# Shaping a minibinder against cysteine desulfurase

The target is cysteine desulfurase from Aerococcaceae, possibly a single domain of it.

Target sequence: MAFVEQAKLAGFDRVFKVSPNCKPYTLRDNGFVETKGGNYLYKRELKSTHRSGLVLKVTVDHEIEVLKISLVTSNGLQTVNVNNLANNEMVKEKINFIFDGFIDRNVLVEL

Starting binder sequence: SDPSGLSPAEVFVQTLAAMNDLLDDYDVEPEDVIKYAEKEAGASVDSPEFNKKFADDPEALKKLLVKSIVEVHGGANEELINKARDEFDRFYN

A model of the two together, with the target as the first chain:
Amino acid sequence: MAFVEQAKLAGFDRVFKVSPNCKPYTLRDNGFVETKGGNYLYKRELKSTHRSGLVLKVTVDHEIEVLKISLVTSNGLQTVNVNNLANNEMVKEKINFIFDGFIDRNVLVEL
Amino acid sequence: SDPSGLSPAEVFVQTLAAMNDLLDDYDVEPEDVIKYAEKEAGASVDSPEFNKKFADDPEALKKLLVKSIVEVHGGANEELINKARDEFDRFYN
């Protein structure tokens, strides 16, 4: 998956870009960790009673200009479209809650 | 032979899974490694041809894995190479 200026998670209609107010402190304060390649990685396990092993990943590049957003299995082998999952409403709500938090805290801007 | 009861394809992808945190830290996606390996081997990891090719040659499979990680990463990296070899070898011990 390539870095893009405008990212959309598969199965969702929302489109995001990195907030112009986003700084390294912003990312650190919102659960991102700096990788050895100098990028910023957010990983959040989305726990469910009927589903294990879904992880929301958001990566912001080292210049804090472009991003990637994906939902993957916990082992990283498969990218998941949430709409292909049975009983997905709680997972979608949790993902949207995380996105809303990123907007409120100047990580992302919704387009 | 298959010492863990896993096919060559399963060993390949399970090794990537076992090193996923390190792959993340270097921005190496397992799907890209798999795509490179399939192109190099001339067979899908989902096909019987992949498993036939490596059925009795775990060293060739390990070399393919390391090469694929190095090429997707864009260069040799000692930490990635050592982790891949260590995790791979666990299926054959």
């Amino acid at each position: 998956m390539a870095f893009v200026e405008q990212a959309k998670l598969a199965g969702f209609d929302r489109v995001f870009k990195v907030s112009p107010n986003c700084k390294p402190y912003t990312l650190r304060d919102n659960g991102f960790v700096e990788t050895k390649g100098g990028n910023y990685l957010y990983k959040r396990e989305l726990k469910s009673t009927h589903r294990s092993g879904l992880v929301l990943k958001v990566t912001v590049d080292h210049e804090i200009e472009v991003l990637k957003i994906s939902l993957v299995t916990s082992n990283g082998l498969q990218t998941v479209n949430v709409n292909n999952l049975a009983n997905n409403e709680m997972v979608k709500e949790k993902i949207n809650f995380i996105f809303d938090g990123f907007i409120d805290r100047n990580v992302l801007v919704e387009l | 032979s298959d010492p863990s009861g896993l096919s060559p394809a399963e060993v390949f992808v399970q090794t990537l899974a076992a090193m996923n945190d390190l792959l993340d830290d270097y921005d190496v996606e397992p799907e890209d490694v798999i795509k490179y390996a399939e192109k190099e081997a001339g067979a899908s990891v989902d096909s019987p041809e992949f498993n036939k090719k490596f059925a009795d040659d775990p060293e060739a499979l390990k070399k393919l894995l390391v090469k694929s990680i190095v090429e997707v990463h864009g260069g040799a990296n000692e930490e990635l190479i050592n982790k891949a070899r260590d995790e791979f070898d666990r299926f054959y011990n």

Every structure here, and every verdict on how a mutation affects binding, is computed rather than measured.

## Helix 2 and the target's Leu77 loop

At the start of the binder's helix 2, Pro30 grazes target Gly76 and Leu77, and Glu31 hydrogen-bonds to target Thr79. What happens with Pro30Ile and Glu31Gln together?

Predicted binding is improved, and this design becomes the parent, the best so far and the base for further mutations. Ile30 rests against Gly76 and Leu77, while Gln31 bonds to the Leu77 backbone in place of Thr79. Fuller nonpolar contact with the loop may help, but this step cannot divide the credit.

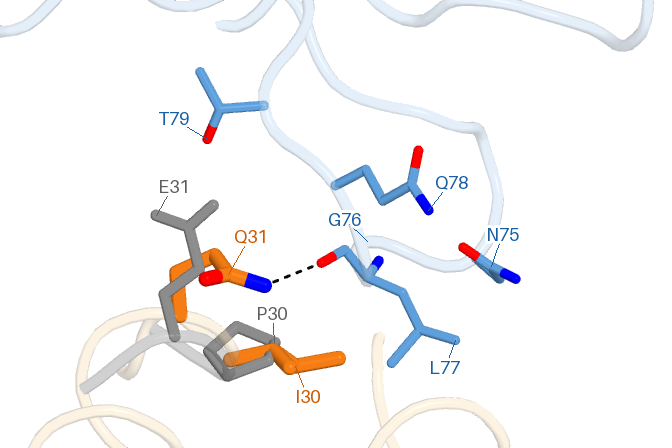
Pro30Ile and Glu31Gln, with old side chains in gray, new ones in orange and target residues Asn75 to Thr79 in blue. The close-ups each come from a single predicted structure, whose polar contacts are dashed; the text follows the consensus of the predictions, so the two can differ.

## Helix 1, the following loop and the target's lysines

Binder Asp25 lies against target Lys36, forming a salt bridge and a backbone-to-backbone hydrogen bond. What does removing its charge with Asp25Gln do?

Predicted binding is essentially unchanged, so the parent stays. Gln25 keeps the packing and the backbone bond, though Lys36 loses its salt bridges to binder positions 25 and 79. Those charge pairs seem dispensable, as can happen where water competes for the charges.

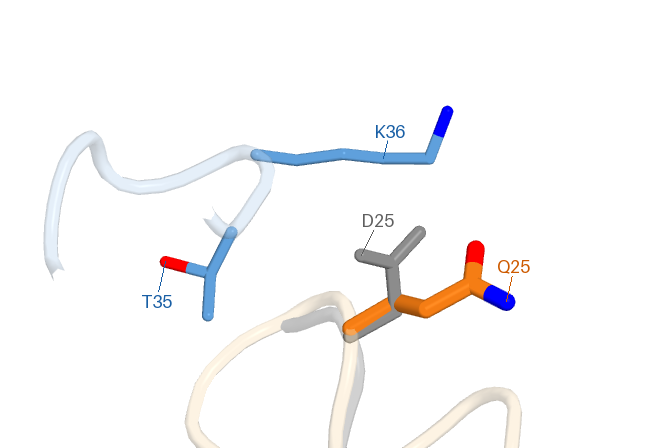
Asp25Gln beside target Thr35 and Lys36.

What if the same aspartate beside target Lys36 gives way to an aromatic ring, in Asp25Tyr?

The design ranks about level with the parent and is not kept. Tyr25 touches target Thr35 as well as Lys36, and the same salt bridges disappear. The backbone bond survives, which may explain why such different side chains are tolerated.

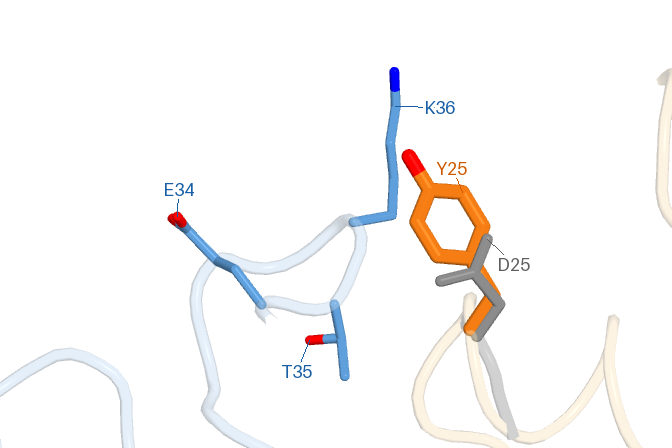
Asp25Tyr with target Glu34, Thr35 and Lys36.

In the binder's adjoining loop, Asp27 nestles against target Thr35 and Asn39 and hydrogen-bonds to them. How do Asp25Asn and Asp27Asn fare together?

They rank worse and are dropped. Asn25 makes backbone bonds with target Lys36 and Gly37, while Asn27 leaves its old partners to touch target Phe3 and bond to Lys68. Since position 25 has already shed its charge without penalty, suspicion falls on position 27, though neither asparagine is tested alone.

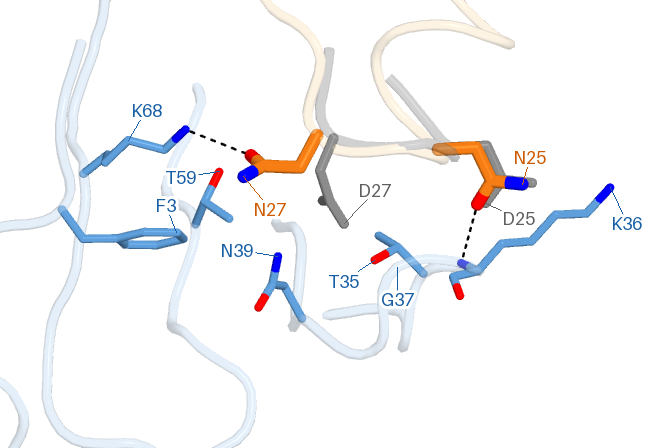
Asp25Asn and Asp27Asn among target Phe3, Thr35, Lys36, Gly37, Asn39 and Lys68.

Asp27Gly removes the binder side chain that meets target Thr35 and Asn39, and Glu79Lys reverses a helix 5 charge that pairs with target Lys36. What is their joint effect?

Predicted binding is greatly reduced, and the parent stands. The binder cannot be placed reliably on the target, so there are no new contacts to read. Lost hydrogen bonds, a floppier loop and repulsion between lysines are all possible causes.

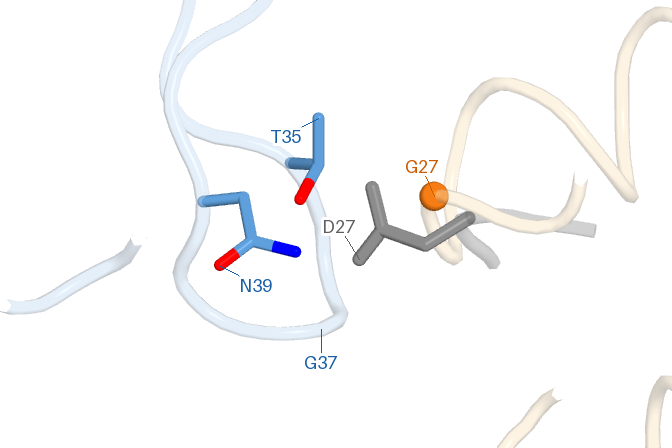
Asp27Gly near target Thr35, Gly37 and Asn39.

Binder Asp24 touches target Leu41 and forms salt bridges with Lys43 and Lys57, while binder Tyr26 leans on target Lys36. Where do Asp24Ser and Tyr26Glu leave the design?

It ranks far worse and is set aside. Ser24 offers only a hydrogen bond to Lys43, and Glu26 touches Lys36 and bonds to its backbone. Neighbors in the binder rearrange too: Asp21 loses its bridge to Lys43, and Asp25 takes one up, giving up its backbone bond with Lys36. A short, neutral serine probably cannot replace an acid between lysines, although losing the tyrosine ring may also count.

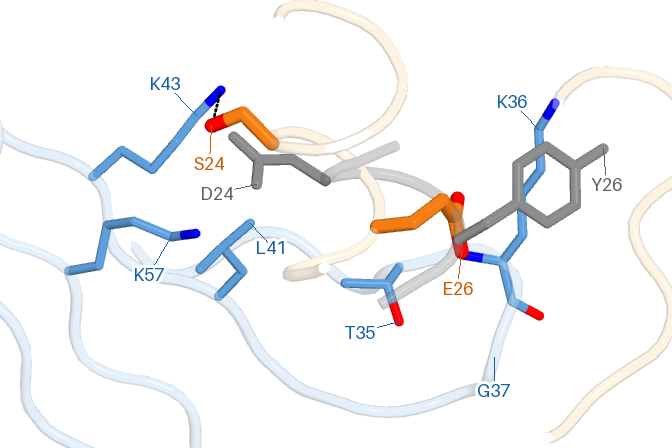
Asp24Ser and Tyr26Glu with target Lys36, Leu41, Lys43 and Lys57.

Further along the binder's loop, Glu29 hydrogen-bonds to the backbone of target Met1 and pairs with target Lys68. What comes of Glu29Ile?

This single mutation sharply reduces predicted binding and is not kept. No dependable arrangement of the complex emerges. Isoleucine's side chain has neither charge nor hydrogen-bonding groups, so the site probably needs at least one of those properties.

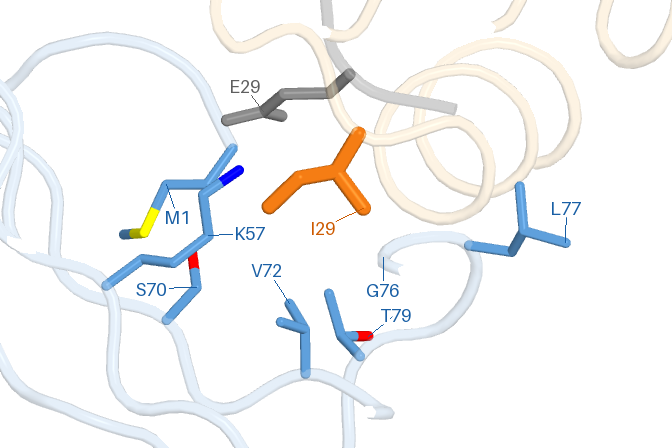
Glu29Ile with target residues including Met1, Lys57, Ser70 and Leu77.

Suppose the acid facing target Met1 and Lys68 is shortened by Glu29Asp, while Tyr92Ala trims a helix 5 residue with no lasting target contact. What then?

Predicted binding is about the same, and the parent is retained. Asp29 keeps the bond to the Met1 backbone but loses the Lys68 bridge. This suggests that the hydrogen bond, or negative charge in this area, matters more than that particular ion pair.

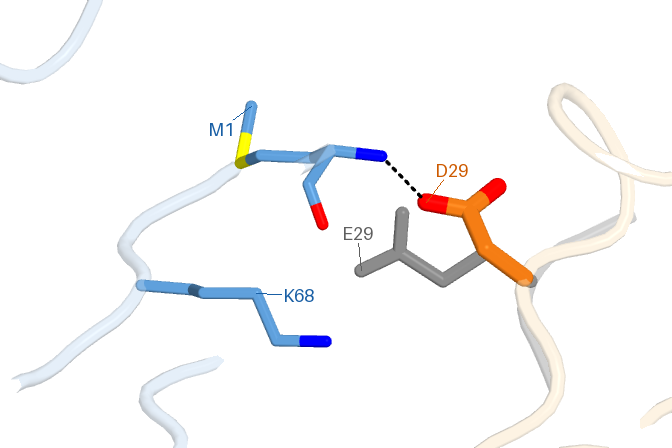
Glu29Asp with target Met1 and Lys68.

Back on helix 1, Asp21 pairs with target Lys43, and Tyr26 lies against target Lys36. How does the design respond to Asp21Leu with Tyr26Arg?

It ranks far below the parent and is discarded. Leu21 only brushes Lys43, and Arg26 brings positive charge up against Lys36, which loses its bridges to binder Asp25 and Glu79. Removing an acid and adding a base both plausibly clash with this lysine-rich surface, and either could dominate.

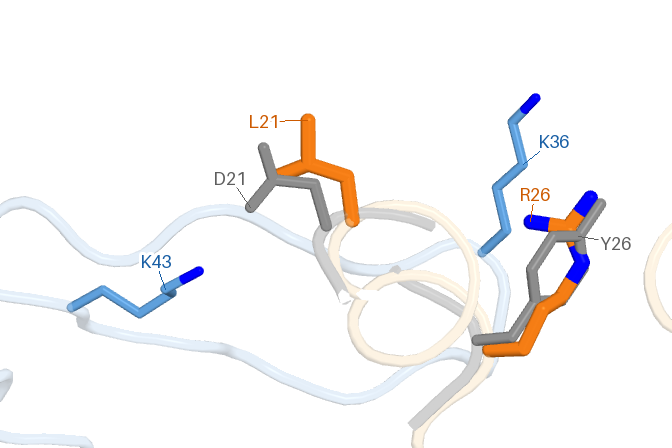
Asp21Leu and Tyr26Arg beside target Lys36 and Lys43.

## Around the target's Leu77 and Met1

Binder Ile30 sits against target Gly76 and Leu77. What does the larger side chain of Ile30Tyr bring?

Predicted binding is much reduced, so isoleucine stays. Tyr30 keeps contact with Leu77 but not Gly76. Binder Val13 now presses on Leu77, while binder Asp32 loses a bond to the target's Met1 backbone. The long, flat ring may fit this loop poorly and shift the binder.

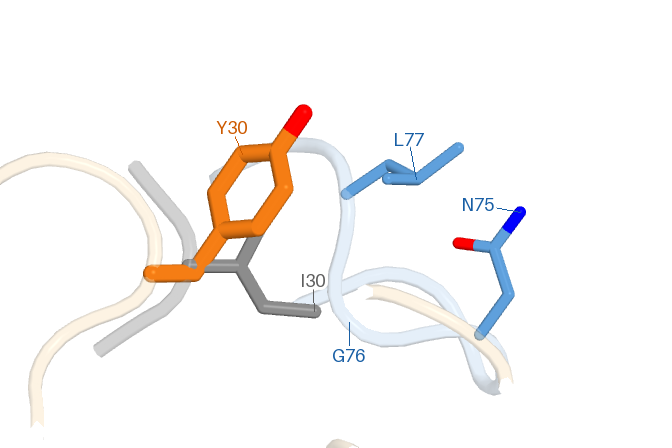
Ile30Tyr against target Asn75, Gly76 and Leu77.

Binder Glu29 engages target Met1 and Lys68, and binder Glu79 pairs with target Lys36. What follows from Glu29Tyr with Glu79Pro?

The pair ranks far worse and is left behind. Tyr29 lies against target Lys57 and Lys68 without the Met1 bond or the salt bridge, and Pro79 makes no persistent contact. This fits a preference for an acid at position 29, though proline could also disturb helix 5.

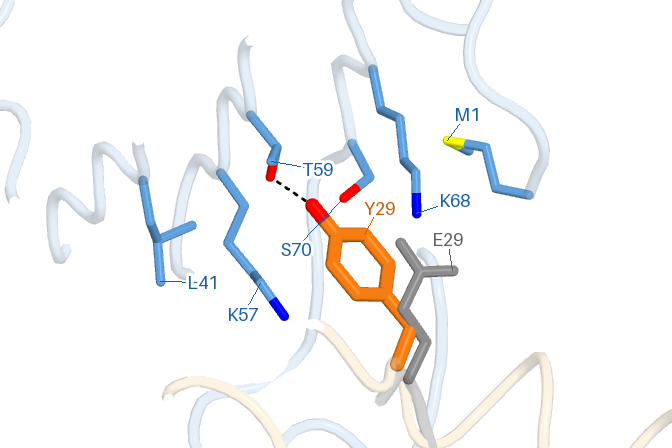
Glu29Tyr with target residues including Met1, Lys57 and Lys68.

In the parent, Val13 on helix 1 only just reaches target Leu77. What difference does Val13Leu make?

Predicted binding is improved, and this becomes the parent. Leu13 settles against Leu77, and binder Asp27 gains a hydrogen bond to the backbone of target Gly37. Leucine's extra reach probably closes a gap between nonpolar surfaces.

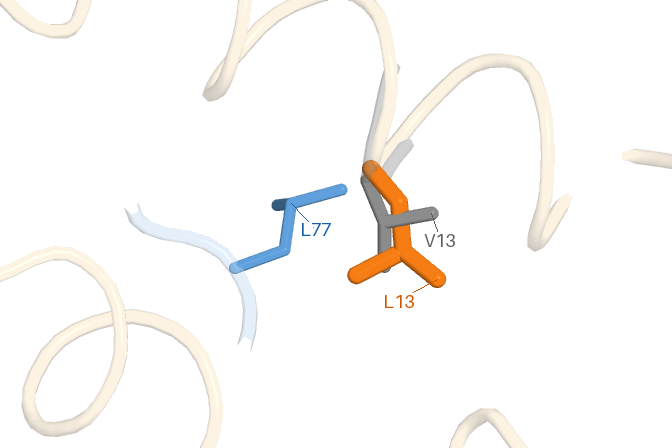
Val13Leu beside target Leu77.

## The Lys36 and Lys43 patch and the binder's N-terminus

Binder Asp21 and Asp25 form salt bridges with target Lys43 and Lys36, respectively. How does Asp21Glu with Asp25Gln compare with the new parent?

The ranking hardly moves, and the pair is not adopted. Glu21 preserves the Lys43 bridge, while Gln25 keeps the packing and backbone bond at Lys36 without the charge pair. Position 21 apparently accepts an acid of either length.

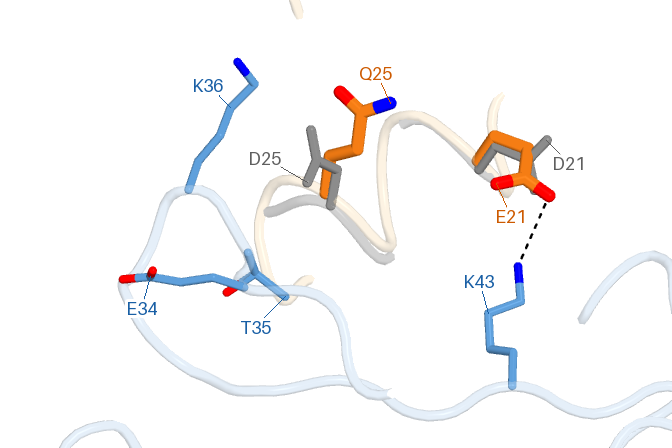
Asp21Glu and Asp25Gln with target Glu34, Thr35, Lys36 and Lys43.

Near the binder's N-terminus, Asp2 has no regular partner on the target. What happens when Asp2Phe accompanies Asp25Gln, which removes the acid beside target Lys36?

The design ranks better, and both mutations pass into the parent. Phe2 finds no stable target contact either, and Gln25 retains only the backbone bond to Lys36, so the contacts do not explain the gain. The earlier neutrality of Asp25Gln hints at Phe2 or the combination, but Asp2Phe is never tested alone.

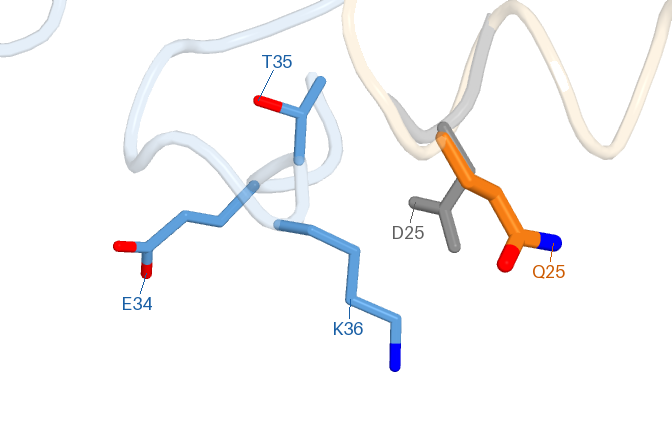
Asp25Gln near target Glu34, Thr35 and Lys36.

## The target loop from Ser74 to Thr79

Binder Leu6 has no sustained contact with the target, whereas Ile30 covers target Gly76 and Leu77. What do Leu6Glu and Ile30Pro do together?

Predicted binding is reduced, and the parent holds. Pro30 still meets Gly76 and Leu77, while binder Gln31 moves its hydrogen bond from the Leu77 backbone to that of Gly76. The result agrees with the first step in suggesting isoleucine over proline, but the new charge at position 6 may contribute.

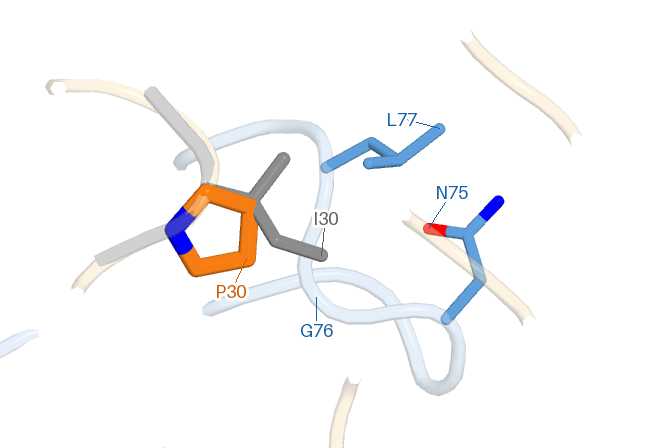
Ile30Pro with target Asn75, Gly76 and Leu77.

Binder Gln25 and Gln31 hydrogen-bond to the target backbone at Lys36 and Leu77, respectively. Where does Gln25Thr with Gln31Trp rank?

It ranks worse than the parent and goes no further. Thr25 keeps the backbone bond and touches Lys36, while Trp31 gives up the Leu77 bond to lie against target Thr79. Given the tolerance of position 25, trading a polar bond for bulk at 31 is the likelier cause, though it is not isolated.

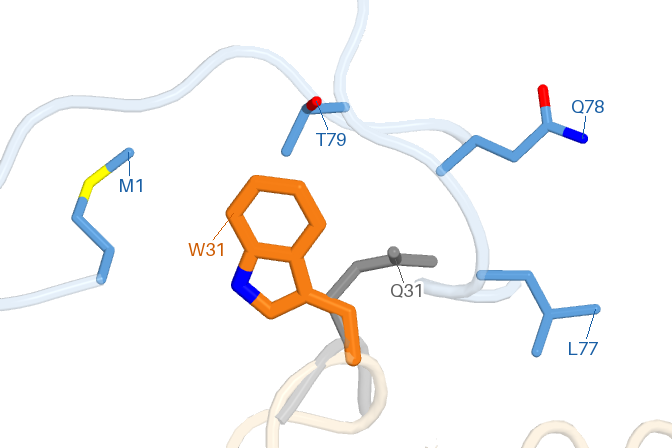
Gln31Trp among target Met1, Leu77, Gln78 and Thr79.

On helix 1, Ala17 tucks against target Asn75 and Leu77. What is the effect of Ala17Ile?

Predicted binding is reduced, so alanine remains. Ile17 touches the same residues, and binder Gln31 gains contacts with target Leu77 and Thr79. However, binder Leu13 parts from Leu77, and binder Asn20 loses its hold on target Ser74 and Asn75. The branched side chain seems to wedge its neighbors away from the loop.

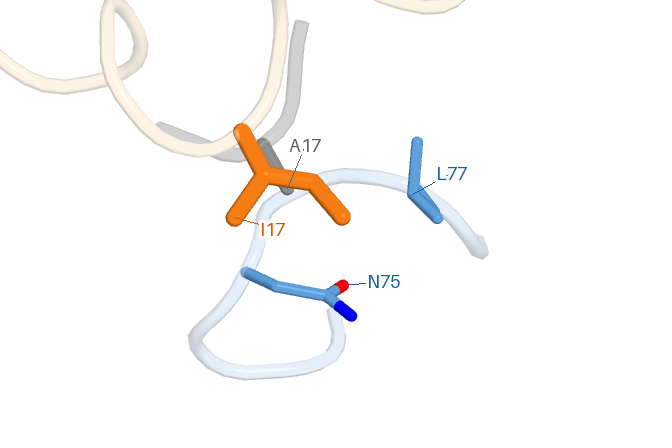
Ala17Ile beside target Asn75 and Leu77.

## The whole interface

The best design of the series carries Asp2Phe, Val13Leu, Asp25Gln, Pro30Ile and Glu31Gln. It ranks far better than the start, and its interface is predicted with confidence.

Its sequence: SFPSGLSPAEVFLQTLAAMNDLLDQYDVEIQDVIKYAEKEAGASVDSPEFNKKFADDPEALKKLLVKSIVEVHGGANEELINKARDEFDRFYN

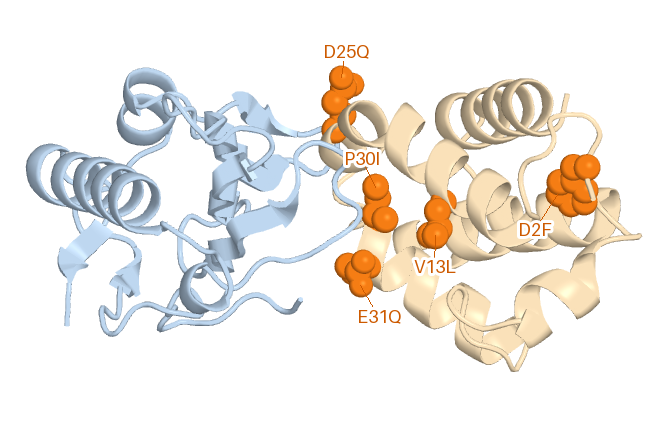
The final complex, with the target in pale blue, the binder in pale orange and side chains that differ from the start as orange spheres.

So what does this target want from a binder? Around its Leu77 loop, the predictions favor nonpolar side chains of well-matched size: leucine at binder position 13, a small alanine at 17 and isoleucine at 30. Beside them, binder Asn20 and Gln31 supply hydrogen bonds to the target's backbone.

Facing the target's lysines, the predictions favor acids. Binder Asp21 or Glu21 pairs with target Lys43, and Asp24 with Lys43 and Lys57. In the binder's loop, Asp27 bonds to target Thr35, Gly37 and Asn39, and either acid at 29 reaches the target's Met1 backbone. Binder Tyr26 stays against target Lys36, while position 25 bonds through its backbone and accepts varied side chains.

The clearest things to avoid are extra bulk at binder position 17, a large ring at 30 and a nonpolar residue at 29. With less certainty, because the mutations come in pairs, the predictions also disfavor removing the acids at 21, 24 or 27, placing a charge at 26, or putting tryptophan at 31.